Designing a minibinder against Rhizosolenia acyl carrier protein

The target was the acyl carrier protein of Rhizosolenia, a member of the family of small proteins that carry growing chains during fatty acid synthesis.

Target sequence: MNESEIFEKVKKEICIQLPLNDPSKITRNSDYLNDLGADSLDVIELVMKFEYEFNMEINDRAASKIETVQDTIDYILKFQNKEILY

The starting binder was a helical miniprotein of 92 residues: MKELMKKYDEIEKQLIKEAKEAVKLGKSEKDLHAIKMKYGKKLKKEVEKAAAENGVTDEKDIFIIMFPLMRKLKKQLNKQLKKLRKKLGLPN

Here is the predicted structure of the unmutated complex.
Amino acid sequence: MNESEIFEKVKKEICIQLPLNDPSKITRNSDYLNDLGADSLDVIELVMKFEYEFNMEINDRAASKIETVQDTIDYILKFQNKEILY
Amino acid sequence: MKELMKKYDEIEKQLIKEAKEAVKLGKSEKDLHAIKMKYGKKLKKEVEKAAAENGVTDEKDIFIIMFPLMRKLKKQLNKQLKKLRKKLGLPN
């Protein structure tokens, strides 16, 4: 799955979790807390949704470092690249 | 830690009870989300209290404690609601 496909899936999950009126406002540089109006509980919920969506495990320390949409994309890509190599 | 897990168990029971009642009354997904967030906030307060008693106040350390508990809470809630919706013939 390429970065653009990951971004679209992540954006859909964000729109389901957060009461955003306009999903086009979500950019790769959007900060969950500061730009998208998420609180820390929203971020925890999103991380768990991403684990399910991408069939992956995001440990607690990695989850605590995810601040932007791009951070999410980067982690998913890193996981998928490791899985491909093994 | 035992004291926190007792509070967790109480919060889990209250969340499941209120969420089941909301499903039975045909409440919206927005209403269910509000219930989940209410009990998530209650759990966060209990985690913060327990952490502070052990000298832990850093938000990242609080997040690390919260994450597995919220994961457990969501898993149990989703299991119970799926079971209830199936019993009532409601869509998932």

The site on the target centered on a helical hydrophobic strip, made of L41, V43, I44, V47 and M48, with A63 nearby. Acidic residues bordered it, including D39, E45, E51 and D60. The binder laid its third helix along this strip through F63, F67 and M70, while its R71 and K74 formed salt bridges with target E51 and E45, respectively. Its second helix contributed M37 and K44.

All structures and changes in binding described here were computed, not measured. Mutations always refer to the binder, and each variant was compared with the parent sequence, meaning the best design up to that point.

1. All told, the F63Y/K74F variant was predicted to bind no differently from the parent sequence. In the third helix, Y63 kept contact with target I44 and S64 but exchanged V43 and A63 for S40. F74 still lay against target M48 but could not bridge to E45, which paired with binder K36 instead. That substitute may have offset the loss. Neither mutation was kept.

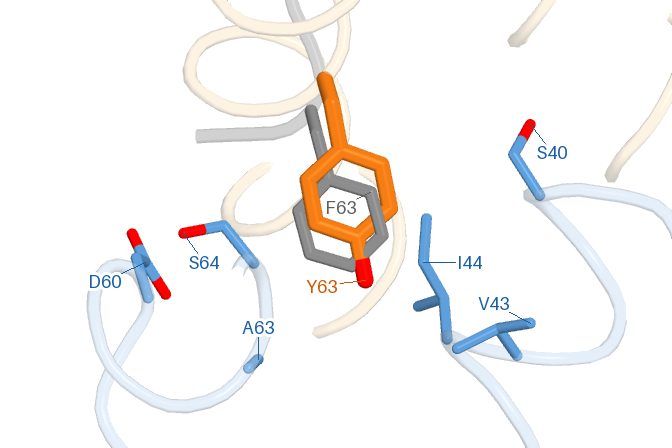
F63Y near target V43, I44, A63 and S64, with the old side chain gray, the new one orange and target residues blue. Throughout, dashed lines are the polar contacts of just the one model drawn; the discussion ignores those that don't recur across predictions.

2. With M66R and P68N in place, the target was engaged less well in the prediction, and no reliable pose emerged. Binder M66 had grazed target L41 and I44, and binder P68 had rested against target D60. A charged arginine beside the hydrophobic strip was a plausible liability, but its effect could not be separated from that of the asparagine. The variant was dropped.

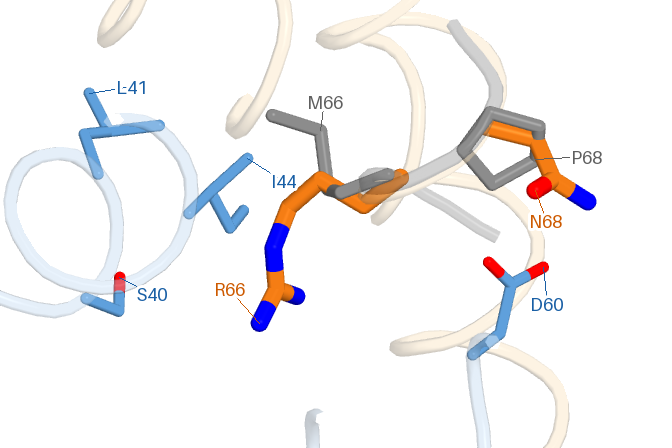
M66R and P68N, laid onto the earlier design's pose, with target L41, I44 and D60.

3. As for F63A with F67V, the binder ended up with weaker predicted binding and an uncertain placement. The two phenylalanines had together covered target V43, I44, V47, M48 and A63. Shrinking both at once probably left too little nonpolar surface to hold the third helix on the strip, and the parent sequence stood.

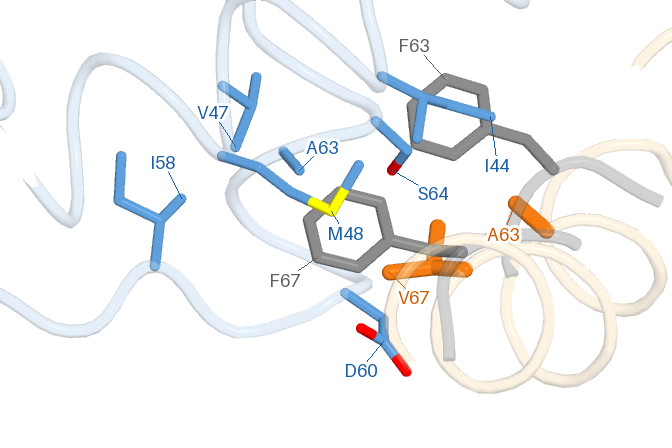
F63A and F67V, laid onto the earlier design's pose, with target I44, V47, M48 and A63.

4. When F63L and F67W were made, predicted recognition of the target continued unaltered. L63 still reached target V43 and I44, while W67 covered I44, V47 and A63 and hydrogen-bonded to D60. Binder K44 moved from target S40 to a salt bridge with D39, and binder E59 picked up the S40 backbone. The two positions apparently accepted other large hydrophobic residues, but the pair was not adopted.

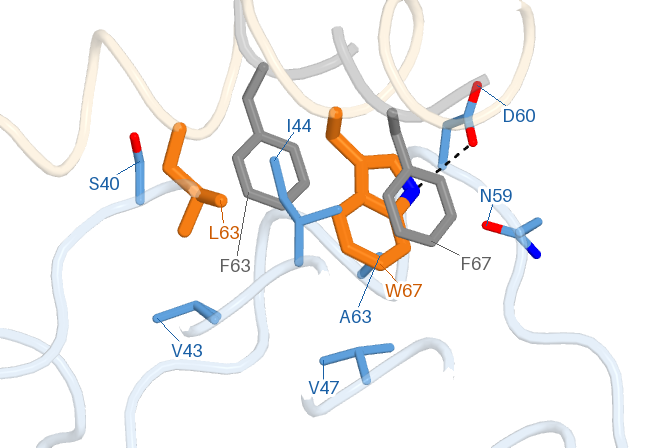
F63L and F67W with target V43, I44, V47, D60 and A63.

5. From what the model said, H33Q with K74M likely had no effect on binding. Q33, in the second helix, only brushed target Q17, as the histidine had, along with E45. M74 traded the salt bridge with target E45 for contact with L41 and stayed against M48. As in the first variant, that salt bridge looked dispensable. The parent sequence was retained.

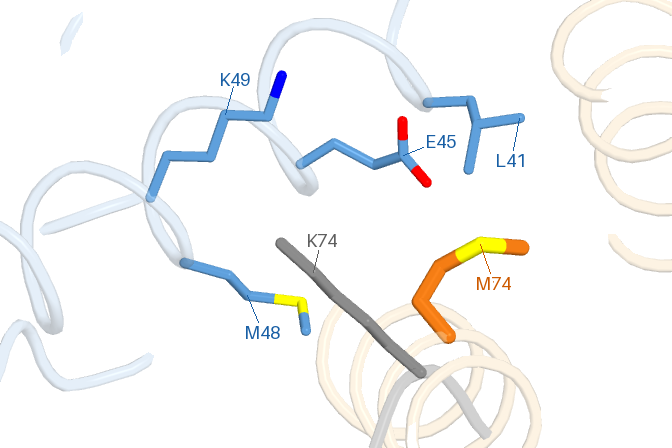
K74M with target L41, E45 and M48.

6. With K41L and F63Y in place, predicted binding was weaker than for the parent sequence, and the model could not settle on a pose. Binder K41, in the second helix, had sat just within reach of target D39 and L41. Since Y63 had been tolerated alongside F74, suspicion fell on removing a positive charge near an aspartate, though K41L was not tested alone. Both mutations were discarded.

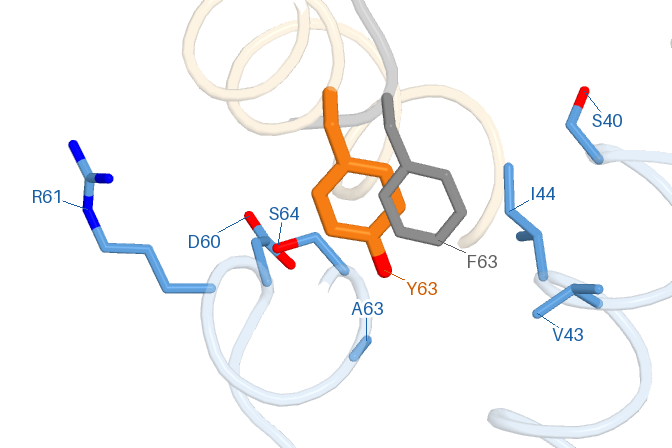
F63Y, laid onto the earlier design's pose, with target V43, I44, A63 and S64.

7. All told, the M70V variant was expected to bind much as the parent sequence did. Valine touched the same target residues as methionine, L41 and I44, although binder F67 lost contact with target M48. A smaller nonpolar side chain seemed sufficient at this point on the third helix, but it offered no gain and M70 stayed.

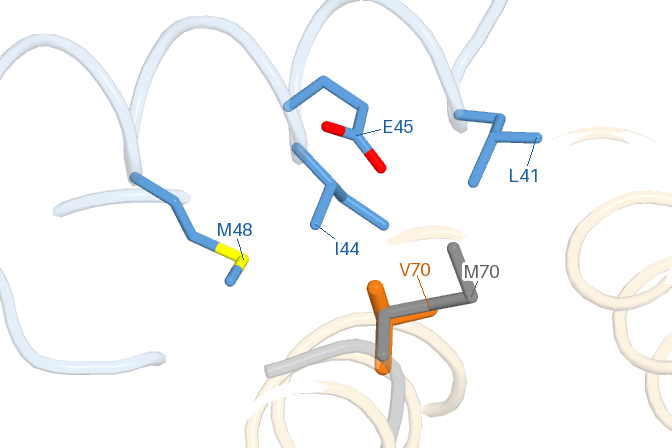
M70V with target L41, I44 and M48.

8. With M37V and I64M in place, the target was predicted to be engaged less well, with no dependable pose. Binder M37 had reached from the second helix to target L41, while binder I64 had only skimmed target D60. Valine may have been too short to preserve the L41 contact, but either mutation could have been responsible, and neither was carried forward.

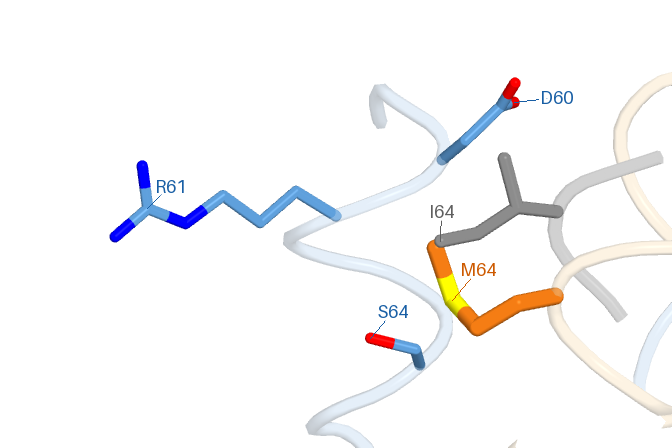
I64M with target D60, R61 and S64.

9. As for M66L with F67L, the binder ended up binding better in the prediction. L66 settled against target L41 and I44, which the methionine had merely grazed. L67 covered less than the phenylalanine, retaining only target I44 and D60. Binder M37 also gained target E45, and binder K44 shifted to target D39 as binder E59 took over at S40. The leucines may together have seated the helix more snugly around target I44. This variant became the parent sequence.

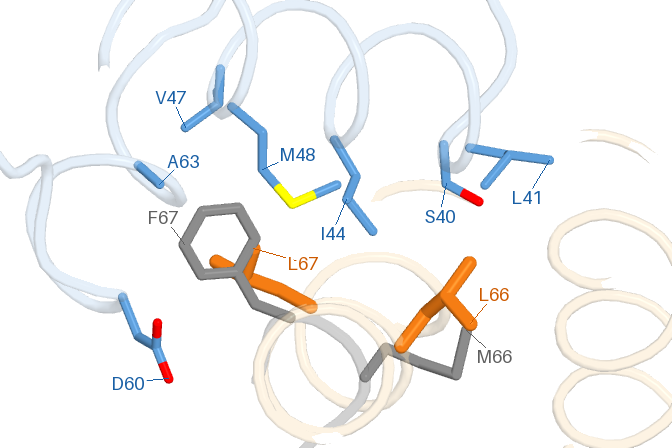
M66L and F67L with target L41, I44, V47, M48 and D60.

10. When R71K was made, predicted recognition of the target deteriorated. Lysine reproduced the arginine's salt bridges with target E51 and D60 and its hydrogen bond to the I58 backbone, and only binder K44's contact with target D39 disappeared. The contacts therefore explained little. Arginine's broad guanidinium group may have served several acceptors at once better than a lysine amine could. R71 was kept.

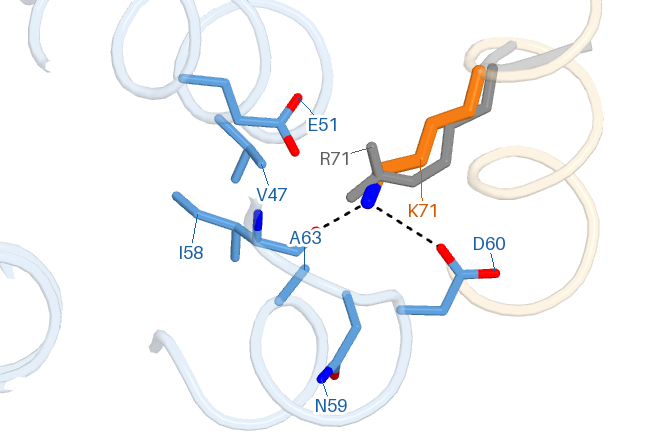
R71K with target E51, I58 and D60.

11. According to the model, L67R likely left binding unchanged. The arginine's aliphatic stem lay against target I44 and A63, while its tip bridged to E51 and D60 and bonded to the I58 backbone. Binder R71 lost that same backbone bond, so the newcomer seemed largely to duplicate its neighbor's job. L67 remained.

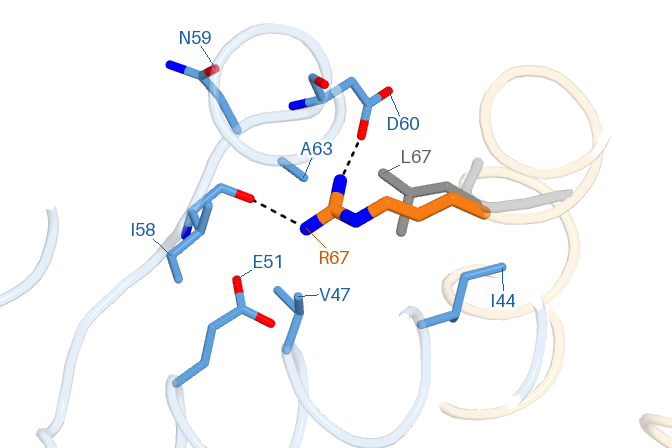
L67R with target I44, E51, I58, D60 and A63.

12. With L66I and L67I in place, predicted binding was far weaker than for the parent sequence, and no trustworthy pose was found. The leucines had both contacted target I44, with L66 also on L41 and L67 on D60. Isoleucine is just as hydrophobic but branches next to the backbone, which restricts its fit in a helix. Shape thus appeared to matter at one or both positions, and the leucines stayed.

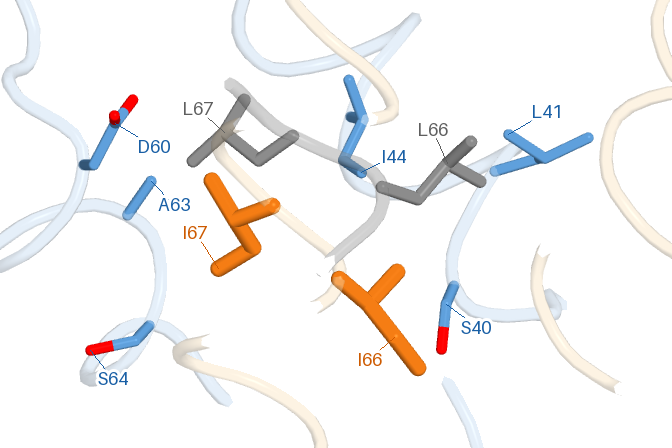
L66I and L67I with target L41, I44 and D60.

13. All told, the D31E/K42I variant was predicted to bind no differently. Both positions lay in the binder's second helix, and neither made lasting contact with the target before or after mutation. A neutral result suited their location outside the interface, and the parent sequence was unchanged.

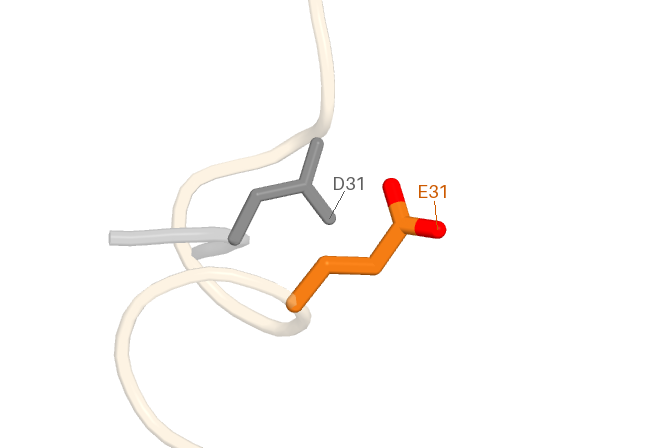
D31E, with no target residue close enough to be drawn.

14. With H33K and K44R in place, modelled engagement of the target was far worse, and the binder's position became uncertain. Binder H33 had made no persistent contact, and binder K44 had leaned against target D39. Both replacements were basic and might have seemed suited to an acidic surface, so the earlier contacts offered no clear explanation. The pair was rejected.

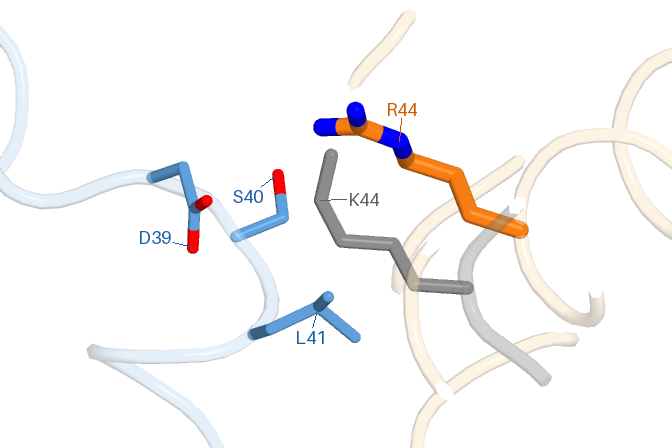
K44R with target D39, S40 and L41.

15. As for P68R, the binder ended up with far stronger predicted binding. Proline had scarcely reached target D60, whereas arginine lay against it and formed a salt bridge. Binder K60 and I64 gained contact with target S64, and I64 also with D60, while binder E59 and K44 let go of target S40 and D39. The new charge pair probably helped, as may the removal of a proline from within the third helix. This variant became the parent sequence.

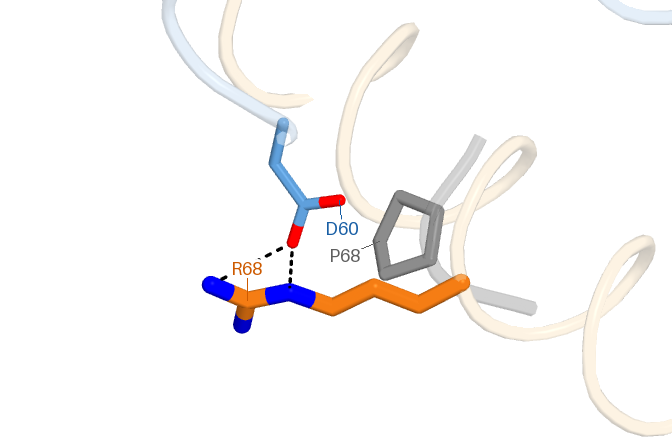
P68R with target D60.

16. When M37R and K74L were made, predicted recognition of the target declined. R37 gave up methionine's contacts with target L41 and E45 for salt bridges with D39 and D42, while L74 touched target M48 as the lysine had. Position 74 had accepted nonpolar residues in earlier pairs, so lost packing at binder position 37 was the likelier cause, though unproven. Neither mutation was kept.

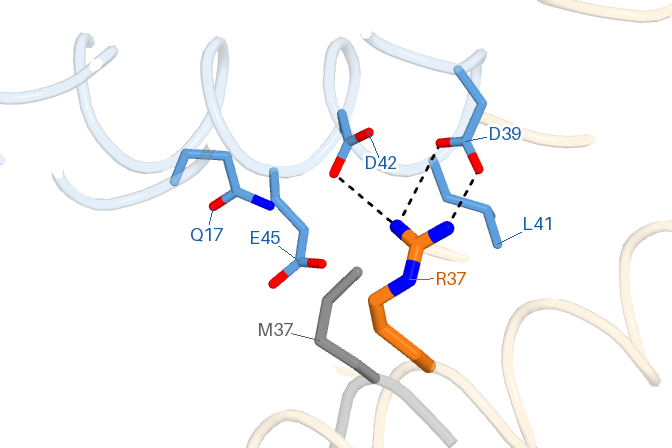
M37R with target D39, L41, D42 and E45.

17. From what the model said, R71F likely diminished binding a great deal. The ring touched target M48, N59, D60 and A63, but could replace neither the salt bridges with E51 and D60 nor the bond to the I58 backbone. Binder F63 also lost target A63 and S64. New polar contacts from binder H33 and K60, to target E45 and E67 respectively, evidently did not compensate. R71 stayed.

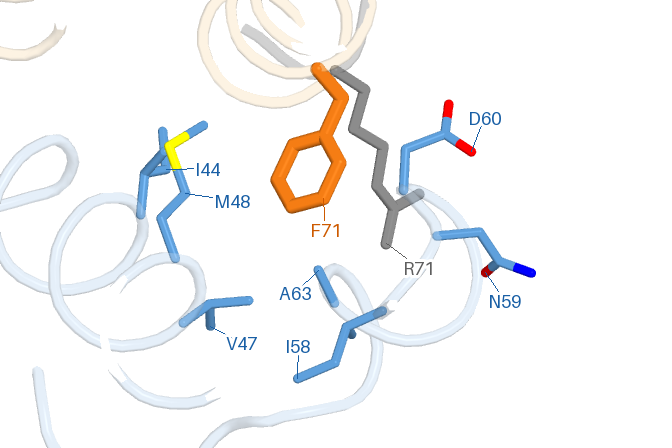
R71F, with the old binder laid onto the new pose, near target M48, I58, N59 and D60.

18. With K41V and R68Y in place, computed binding was weaker than for the parent sequence. V41, like the lysine, only grazed target L41. Y68 lost the salt bridge to target D60 and hardly reached that residue. This suggested that R68 offered more than relief from proline, although K41V may have shared the blame. The variant was set aside.

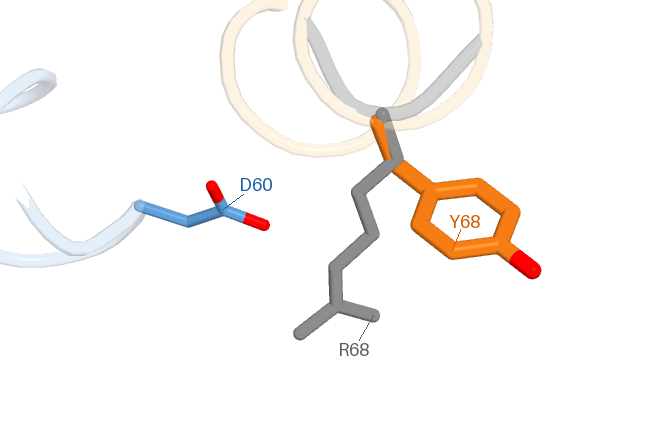
R68Y with target D60.

19. All told, the L15F/K36E variant was predicted to bind more strongly. Position 15, in the first helix, had no lasting target contact with either side chain. E36, in the second, came close to target E45, a normally unfavorable meeting of like charges. Binder H33 gained a hydrogen bond to target Q17, and binder K74 lost target M48. These contacts did not readily explain the gain, and neither mutation could be credited alone. Both were carried forward.

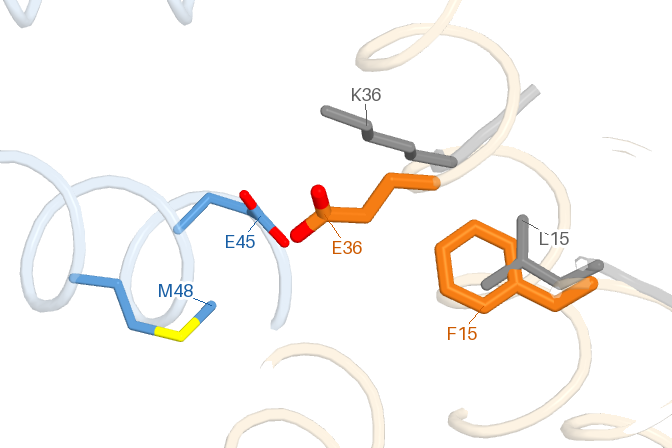
L15F and K36E, with target E45 and M48.

That last variant was the best overall, carrying L15F, K36E, M66L, F67L and P68R. It had a confidently modelled interface and was predicted to bind far better than the starting design.

Final sequence: MKELMKKYDEIEKQFIKEAKEAVKLGKSEKDLHAIEMKYGKKLKKEVEKAAAENGVTDEKDIFIILLRLMRKLKKQLNKQLKKLRKKLGLPN

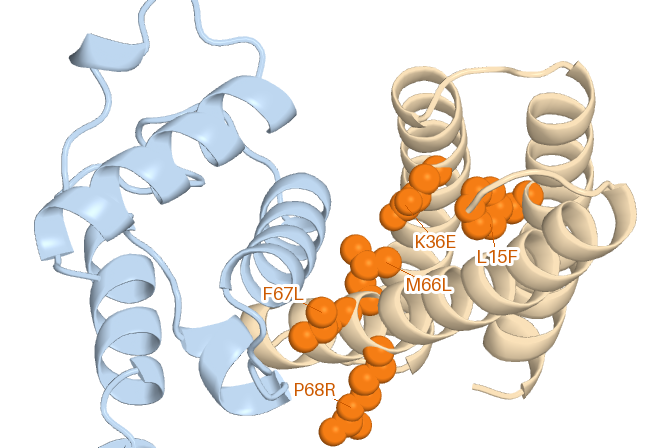
The final complex, with the target pale blue, the binder pale orange and the side chains that differ from the start as orange spheres.

For this target, the predictions favored a helix with a hydrophobic face over target L41, V43 and I44. That meant a large nonpolar residue at binder position 63, leucines at 66 and 67, and methionine or valine at 70, with M37 supporting from the second helix. Position 67 also accepted arginine, whose stem could cover target I44. Beside this face, the predictions favored two binder arginines, the positions best supported by single mutations: R68 paired with target D60, and R71 joining target E51, D60 and the I58 backbone. The salt bridge from binder position 74 appeared optional.

The predictions argued against replacing binder R71, even with lysine, against proline at 68, and against shrinking 63 and 67 together or putting isoleucine at both 66 and 67. Paired mutations also suggested caution with binder M37, K41 and K44. Despite the target's acidity, extra positive charge was no general recipe: its clearest predicted benefit came at binder position 68, directly opposite target D60.